# Nanobody design against a cyanobacterial response regulator

The target is a response regulator from cyanobacteria (Cyanophyceae), or possibly one domain of it. Such proteins typically relay signals in bacterial two-component systems.

Target sequence: MITVLVIEDNLDFQKVLVTWLYLENFFVLTAENGAVGLQMIRTEQPDMVLCDLHMPILNGMSLLKLIRQEPKIASTFFFIMTAGCEDAAYQEAQRYRVDGWIDKSRIWERIPEIIAGRFR

The site is a mostly helical surface. It takes in the target's Asp12, Lys15, Val16, Val18, Thr19, Trp20, Tyr22, Leu23 and Glu24, along with Trp108 from a helix much later in the chain and Val28 on a strand. The binder is a nanobody, numbered sequentially along its chain rather than by an antibody scheme.

Starting nanobody: EVQLVESGGGVVQPGGSLRLSCAASGSISDDNVRAWYRQAPGKQRELVALILTTGTAYSADSVKGRFTISRVNAKDTVYLQMNSLRPEDTALYYCYMLIFEGGRLRDYWGQGTLVTVSS

Folding the sequences together gives this model.
């Protein structure tokens, strides 16, 4: 059973994504900010993280940097979700070996592609 | 225990309209998502539309602009208004509820209502 952690501060979007993932037979964990997300990555070691770029408290870029520096969780399969054009943030995320960069409007087609490529 | 009962299915000609409804009864947390799914013969079940308690809604691309989901929270009832129906919309339509309860997810399915679009 594949466990997915969704880190998203927009609770409406979070619920939409959780509902979709649940019906695709994933175990779904949720966090409303990066600080909660970081703690859950440490304790639950999910198979995949979907993390919003812009969040209060600890944003997606800062979270990516932190997990890549912590040996136990450095290899976490980590995707950043964004609603807009973020060229500078994208280049920085690649420097920290982000596993993918997902436009929120395209997430329904991208997640099946990612799953097929990694967890088949 | 939650029960979901669909109604409004039937036979309609292409270009026609139908309105599906789904009444929920039982112990229902306010923190829930209501949805419609459909399954055509020989195909996998697919999401048609969903709606949150807040009224925020999503529709699949295949029905966007033609189908509208709505809900009346006071009645625990959700509707699917289906316009400009096409033969490919023929399917068994299920209502669905996902409840967020104390960090747990519980889901419920209706038994389905058949929609047939034929000339």
């Amino acid at each position: 059973m594949i466990t997915v952690l969704v880190i998203e501060d927009n609770l409406d979007f979070q619920k939409v994504l959780v509902t979709w993932l649940y019906l695709e037979n994933f175990f779904v964990l949720t966090a409303e900010n990066g600080a909660v997300g970081l703690q859950m990555i440490r304790t639950e070691q999910p198979d995949m993280v979907l993390c919003d770029l812009h969040m209060p408290i600890l944003n997606g870029m800062s979270l990516l940097k932190l997990i890549r520096q912590e040996p136990k969780i450095a290899s976490t399969f980590f995707f950043i979700m964004t609603a807009g054009c973020e060229d500078a943030a994208y280049q920085e995320a690649q420097r920290y070996r982000v596993d993918g960069w997902i436009d929120k409007s395209r997430i329904w087609e991208r997640i099946p592609e990612i799953i097929a490529g990694r967890f088949r | 225990e939650v029960q979901l009962v669909e109604s409004g299915g039937g036979v309609v000609q292409p270009g026609g309209s139908l309105r599906l409804s789904c009444a929920a009864s039982g112990s229902i947390s306010d923190d829930n998502v209501r949805a419609w799914y459909r399954q055509a013969p020989g195909k996998q079940r697919e999401l048609v539309a969903l709606i949150l308690t807040t009224g925020t809604a999503y529709s699949a691309d295949s029905v966007k602009g033609r189908f509208t989901i709505s809900r009346v929270n006071a009645k625990d009832t959700v509707y699917l208004q289906m316009n400009s129906l096409r033969p490919e919309d023929t399917a068994l339509y299920y209502c669905y509820m996902l409840i967020f309860e104390g960090g747990r997810l519980r889901d419920y399915w209706g038994q389905g209502t058949l929609v047939t679009v034929s000339s």

All structures and outcomes here are computed predictions, and none has been tested experimentally. Each round makes one or more replacements in the template, the best design so far, and is judged against it. The first template is the starting nanobody, which has no reliably predicted position on the target.

## Round 1: T54S/F100L/D107N

With T54S/F100L/D107N, predicted affinity falls. The replacements remove a methyl group from Thr54 in CDR2 and, in CDR3, exchange the ring of Phe100 for an aliphatic side chain and neutralize Asp107. Neither the template nor the variant docks convincingly, so there are no contacts to explain the loss or assign it to one replacement.

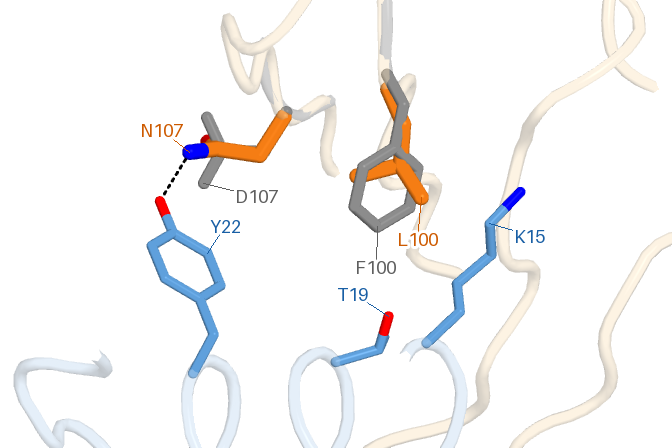
F100L and D107N near the target's Lys15, Thr19 and Tyr22, with the old binder laid onto the new pose; in the close-ups, old side chains are gray, new ones orange and target residues blue. These views use one predicted model apiece and draw its polar contacts as dashes; some don't hold up in repeat predictions, and the text doesn't count them.

## Round 2: L50H/F100V/L105Y

L50H/F100V/L105Y gives a predicted loss. A polar imidazole replaces Leu50 in CDR2, while CDR3 loses an aromatic ring at 100 and acquires one at 105. The binding mode is still unresolved, and the three effects cannot be separated.

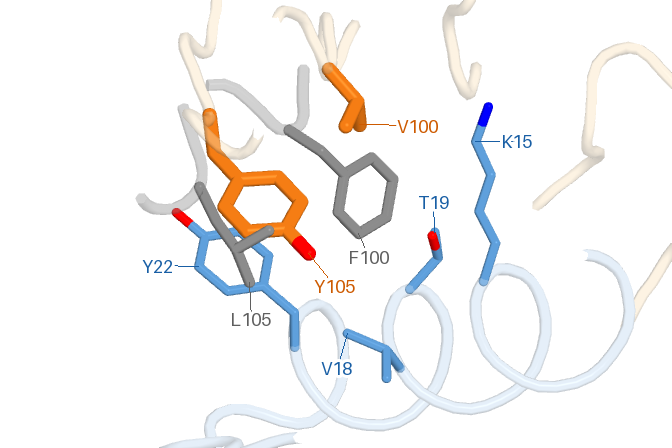
L105Y and F100V with the target's Lys15, Val18, Thr19 and Tyr22.

## Round 3: L52F/Y58T/L98F

For L52F/Y58T/L98F, predicted binding is reduced. Leu52 in CDR2 and Leu98 in CDR3 both grow into phenylalanine, and Tyr58 in CDR2 shrinks to threonine. Redistributing aromatic bulk this way yields no dependable complex from which to read a cause. The starting sequence remains the template.

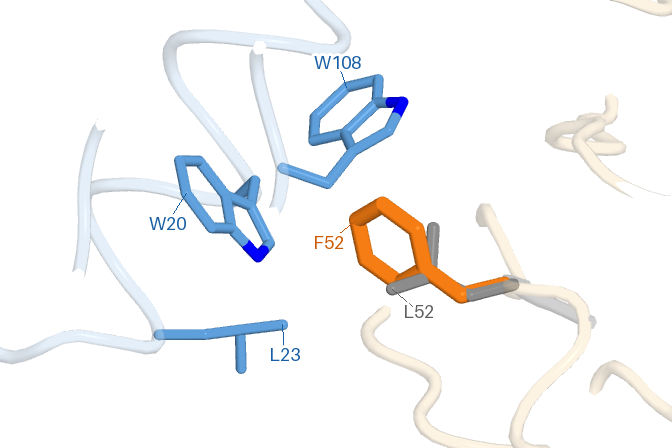
L52F with the target's Trp20, Leu23 and Trp108, the old binder laid onto the new pose.

## Round 4: L52V

L52V brings a predicted gain. The nanobody now takes up a defined position, with Val52 of CDR2 resting against the target's Asp12. Valine is a carbon shorter than leucine and branches at the beta carbon, which limits its conformations. A compact side chain may let CDR2 approach the helix more comfortably, although there is no trustworthy earlier complex for comparison. L52V is carried forward.

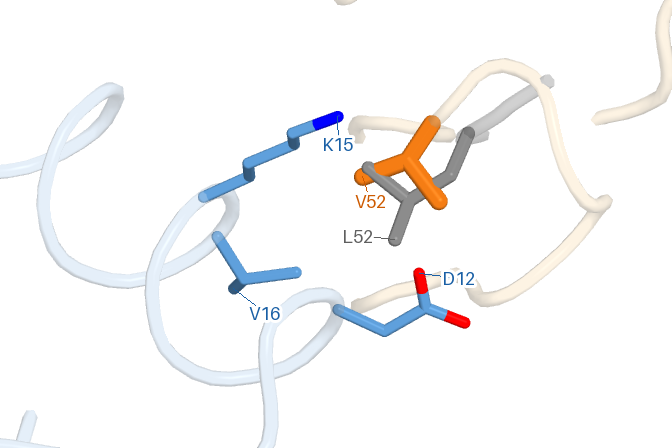
L52V with the target's Asp12, Lys15 and Val16.

## Round 5: V52L/T53V/G102D

Predicted affinity is lower with V52L/T53V/G102D. In the template, Val52 touches the target's Asp12, whereas Thr53 in CDR2 and Gly102 in CDR3 make no consistent contact. The variant's placement becomes uncertain again. Restoring leucine is a plausible cause given round 4, but losing a hydroxyl at 53 or a flexible glycine at 102 could also alter the loops.

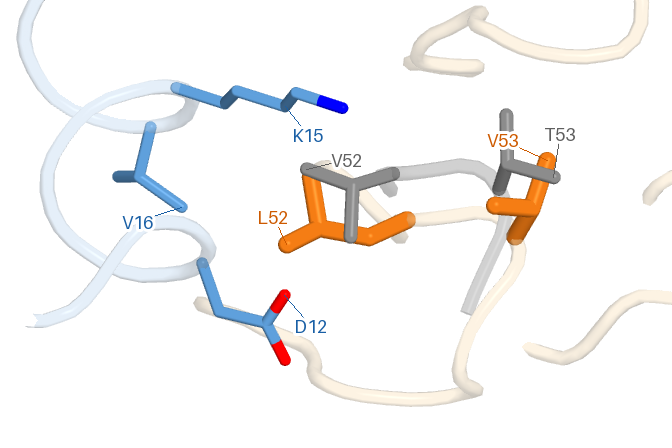
V52L and T53V with the target's Asp12, Lys15 and Val16.

## Round 6: D31L

With D31L, predicted affinity falls sharply. Asp31 in CDR1 forms a salt bridge with the target's Lys15, and with leucine there the complex is no longer well defined. Leucine is roughly the shape of aspartate but has no charge to offer the lysine's ammonium group. The ion pair probably helps hold the nanobody in register on the helix.

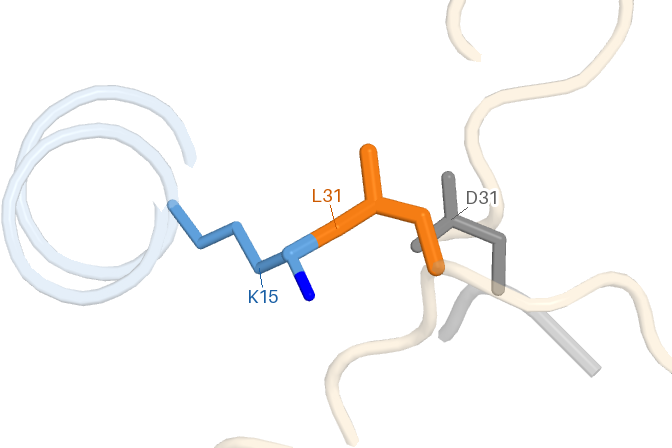
D31L with the target's Lys15.

## Round 7: L98D

L98D produces a large predicted loss. Leu98 in CDR3 lies against the target's Thr19 and Tyr22, and the aspartate variant cannot be placed reliably. A carboxylate in this spot would give up nonpolar contact and have to shed water with no positive partner in either residue. Read alongside round 6, this suggests that an acid is useful opposite Lys15 but costly a little further along the same helix.

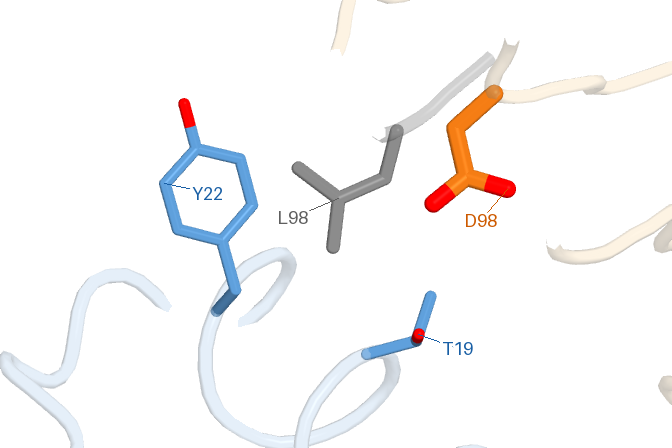
L98D with the target's Thr19 and Tyr22.

## Round 8: L50I

Predicted binding is improved by L50I. Leu50 in CDR2 touches the target's Val16 and Thr19. Ile50 keeps only the Val16 contact, and the binder's Tyr58 now reaches Val16 as well. The two isomers have the same volume, so shape is the likely explanation: moving the branch nearer the backbone may let CDR2 close more neatly around that valine. The template now carries L50I/L52V.

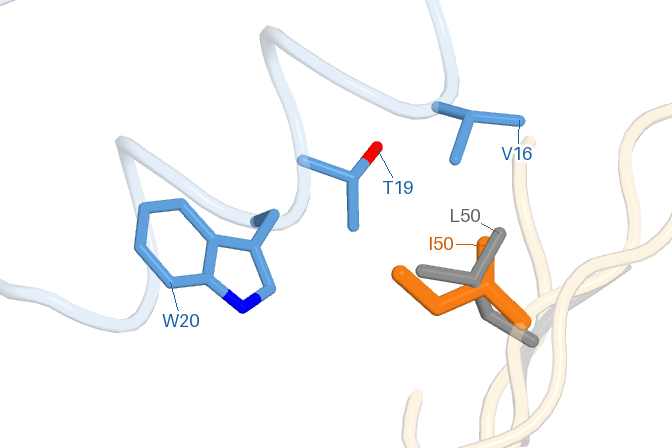
L50I with the target's Val16, Thr19 and Trp20.

## Round 9: Y58H

Y58H lowers predicted affinity. Tyr58 in CDR2 spans the target's Phe13, Val16 and Trp108. His58 stays against Trp108 and forms a hydrogen bond to it, but loses the other two residues. The new bond apparently does not make up for the nonpolar surface that the smaller, more polar ring leaves uncovered.

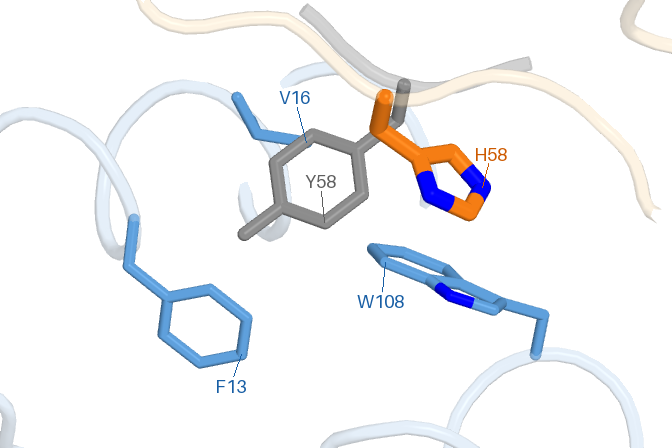
Y58H with the target's Phe13, Val16 and Trp108.

## Round 10: Y96N

Predicted binding is much reduced with Y96N. Tyr96, at the base of CDR3, contacts the target's Leu23. Asn96 does too, and the binder's Asp107 gains a hydrogen bond to the target's Tyr22, so the contacts alone do not explain the drop. A small polar amide probably covers a leucine far less well than an aromatic ring does, and the tyrosine may also support the CDR3 loop.

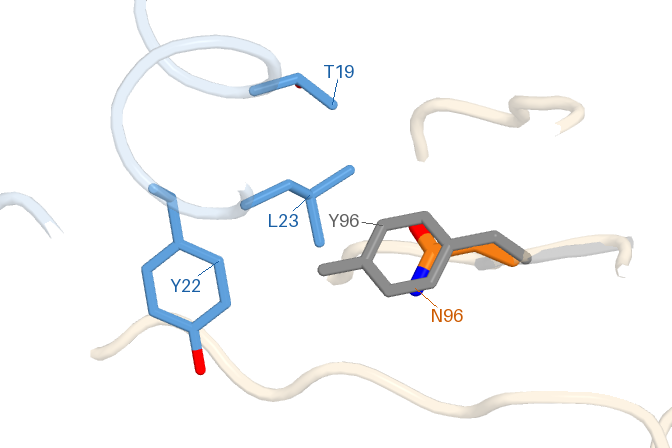
Y96N with the target's Thr19, Tyr22 and Leu23.

## Round 11: V52L

V52L, this time alone and with Ile50 present, gives a predicted loss. Val52 contacts the target's Asp12, and the longer Leu52 reaches both Asp12 and Val16. Touching more of the target evidently need not mean fitting it better; the extra length may crowd the space between CDR2 and the helix. Valine is thus favored over leucine here with either leucine or isoleucine at 50.

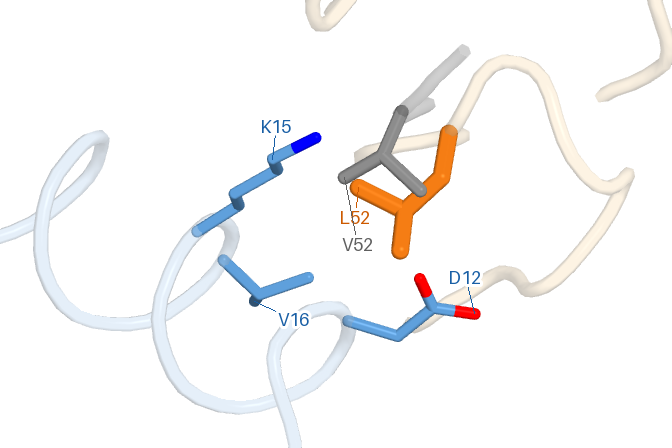
V52L with the target's Asp12, Lys15 and Val16.

## Round 12: V33W

Predicted affinity drops steeply with V33W. Val33 in CDR1 sits against the target's Thr19, in the middle of the site, and the tryptophan variant has no settled binding mode. Where a valine already reaches the helix, there is probably no room for an indole without pushing the two proteins apart.

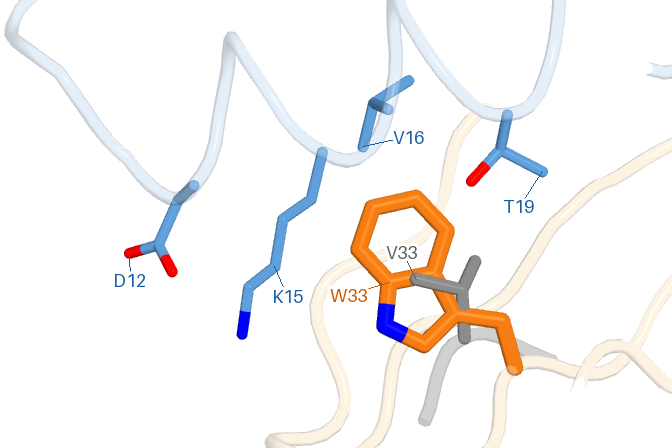
V33W with the target's Asp12, Lys15, Val16 and Thr19.

## Round 13: V52R/Y58L/L105W

The combination V52R/Y58L/L105W leads to a large predicted loss. In the template, Val52 meets the target's Asp12, Tyr58 meets Phe13, Val16 and Trp108, and Leu105 in CDR3 meets Tyr22. The variant has no credible docking. Arginine might in principle pair with Asp12, but it is long for a position where even leucine is disfavored, and the target's Lys15 is close by. Removing the ring at 58 or adding an indole at 105 could be just as responsible.

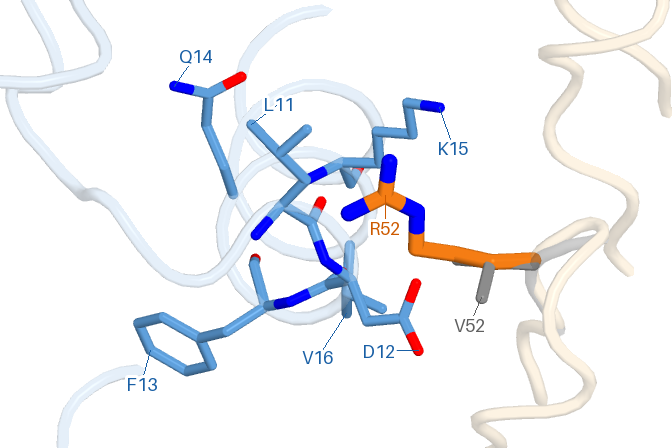
V52R with the target's Leu11 through Val16, including Asp12 and Lys15, the variant laid onto the template's pose.

## Round 14: I50Q

With I50Q, predicted affinity is much lower. Ile50 lies against the target's Val16, and with glutamine the nanobody's position becomes uncertain. A valine side chain offers an amide nothing to hydrogen-bond with, so this spot appears to need a hydrophobic residue. The histidine in round 2 fits that reading, though it came with other replacements.

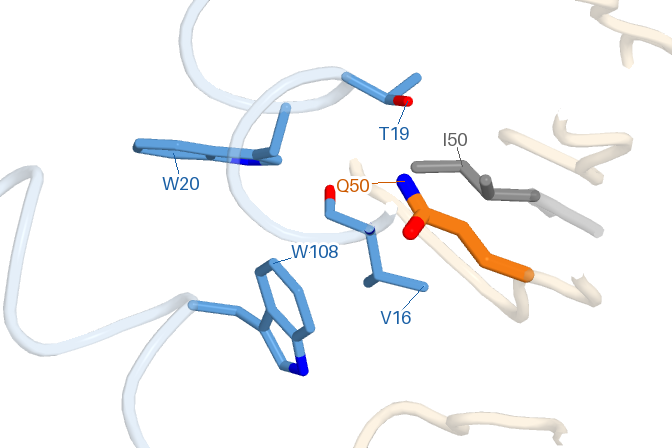
I50Q with the target's Val16, Thr19, Trp20 and Trp108.

## Round 15: V33T/L105F/D107L

V33T/L105F/D107L yields a large predicted gain. Thr33 keeps valine's contact with the target's Thr19 and, being nearly the same shape but with a hydroxyl, adds a hydrogen bond to it. In CDR3, Leu105 and Asp107 each touched only the target's Tyr22. Phe105 now covers Val18 as well, and Leu107 extends to Leu23, putting a hydrocarbon side chain where a charge faced a largely nonpolar patch.

The rest of the interface adjusts. The binder's framework Tyr37 gains a hydrogen bond to the target's Glu24, Ile50 reaches Thr19, and Val52 reaches Lys15. Meanwhile the binder's Phe100 leaves Val18 and its Trp109 leaves Leu23, the same target residues that Phe105 and Leu107 take up. Each replacement makes chemical sense, but this round cannot divide the credit. All three enter the template.

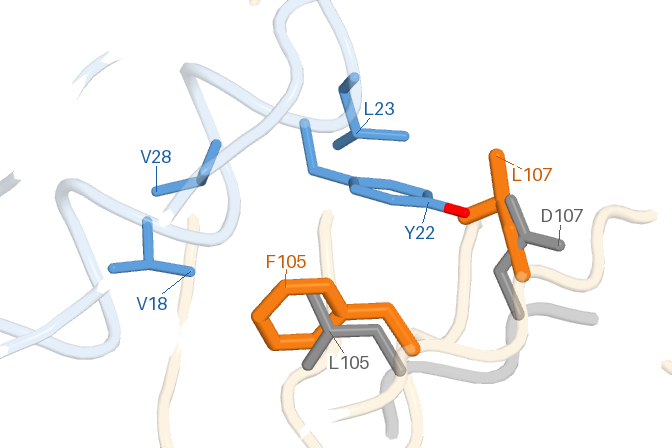
L105F and D107L with the target's Val18, Tyr22, Leu23 and Val28.

## Round 16: T33I

Predicted affinity falls substantially with T33I. Ile33 still touches the target's Thr19 but cannot make threonine's hydrogen bond, and the binder's Leu98 picks up a contact with Leu23. Both the missing hydroxyl and the added bulk may matter. Together with round 12, this points to a tight position that suits a small side chain, preferably one able to hydrogen-bond. Thr33 stays.

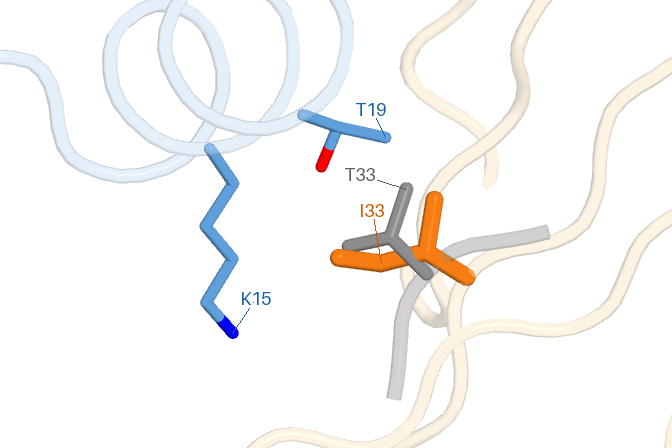
T33I with the target's Lys15 and Thr19.

## The best design

The best design is the round 15 template, which differs from the start by V33T/L50I/L52V/L105F/D107L. Its predicted affinity is far higher than the starting nanobody's, and its interface is modelled with moderate confidence.

Final nanobody: EVQLVESGGGVVQPGGSLRLSCAASGSISDDNTRAWYRQAPGKQRELVAIIVTTGTAYSADSVKGRFTISRVNAKDTVYLQMNSLRPEDTALYYCYMLIFEGGRFRLYWGQGTLVTVSS

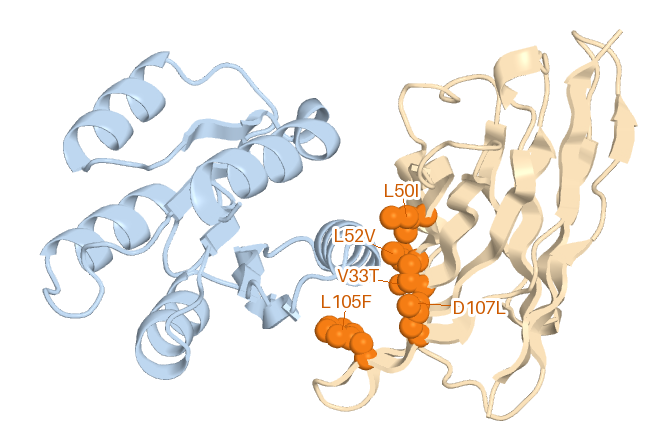
The whole final complex, with the target pale blue, the binder pale orange and the side chains that differ from the start as orange spheres.

## What this target wants from a binder

The predictions favor polar partners at one end of the helix. The binder's Asp31 supplies an acid for the target's Lys15, with Phe100 lying against the same lysine. The hydroxyl-bearing Thr54 and Thr56 sit on the target's Asp12 and hydrogen-bond to it, though neither is tested alone.

Across the middle, they favor compact, beta-branched side chains: threonine at 33 to hydrogen-bond with the target's Thr19, isoleucine at 50 against Val16, Thr19 and Trp20, and valine at 52 against Asp12, Lys15 and Val16. Beside these, tyrosine is preferred to histidine at 58, facing the target's Trp108.

The target's Val18, Tyr22 and Leu23 appear to want hydrophobic cover from CDR3, supplied by Tyr96, Leu98, Phe105 and Leu107, the last two supported only as part of a combined change. The framework completes the interface, with Leu47 on the target's Trp20, Tyr37 touching Leu23 and hydrogen-bonding to Glu24, and Arg45 hydrogen-bonding to the backbone of Leu23.

The predictions argue against removing the charge at 31, adding bulk at 33 or 52, and putting polar or charged side chains at 50, 96 or 98. They also warn against trading nonpolar cover for a hydrogen bond: the new bond favored here comes with the surrounding packing preserved.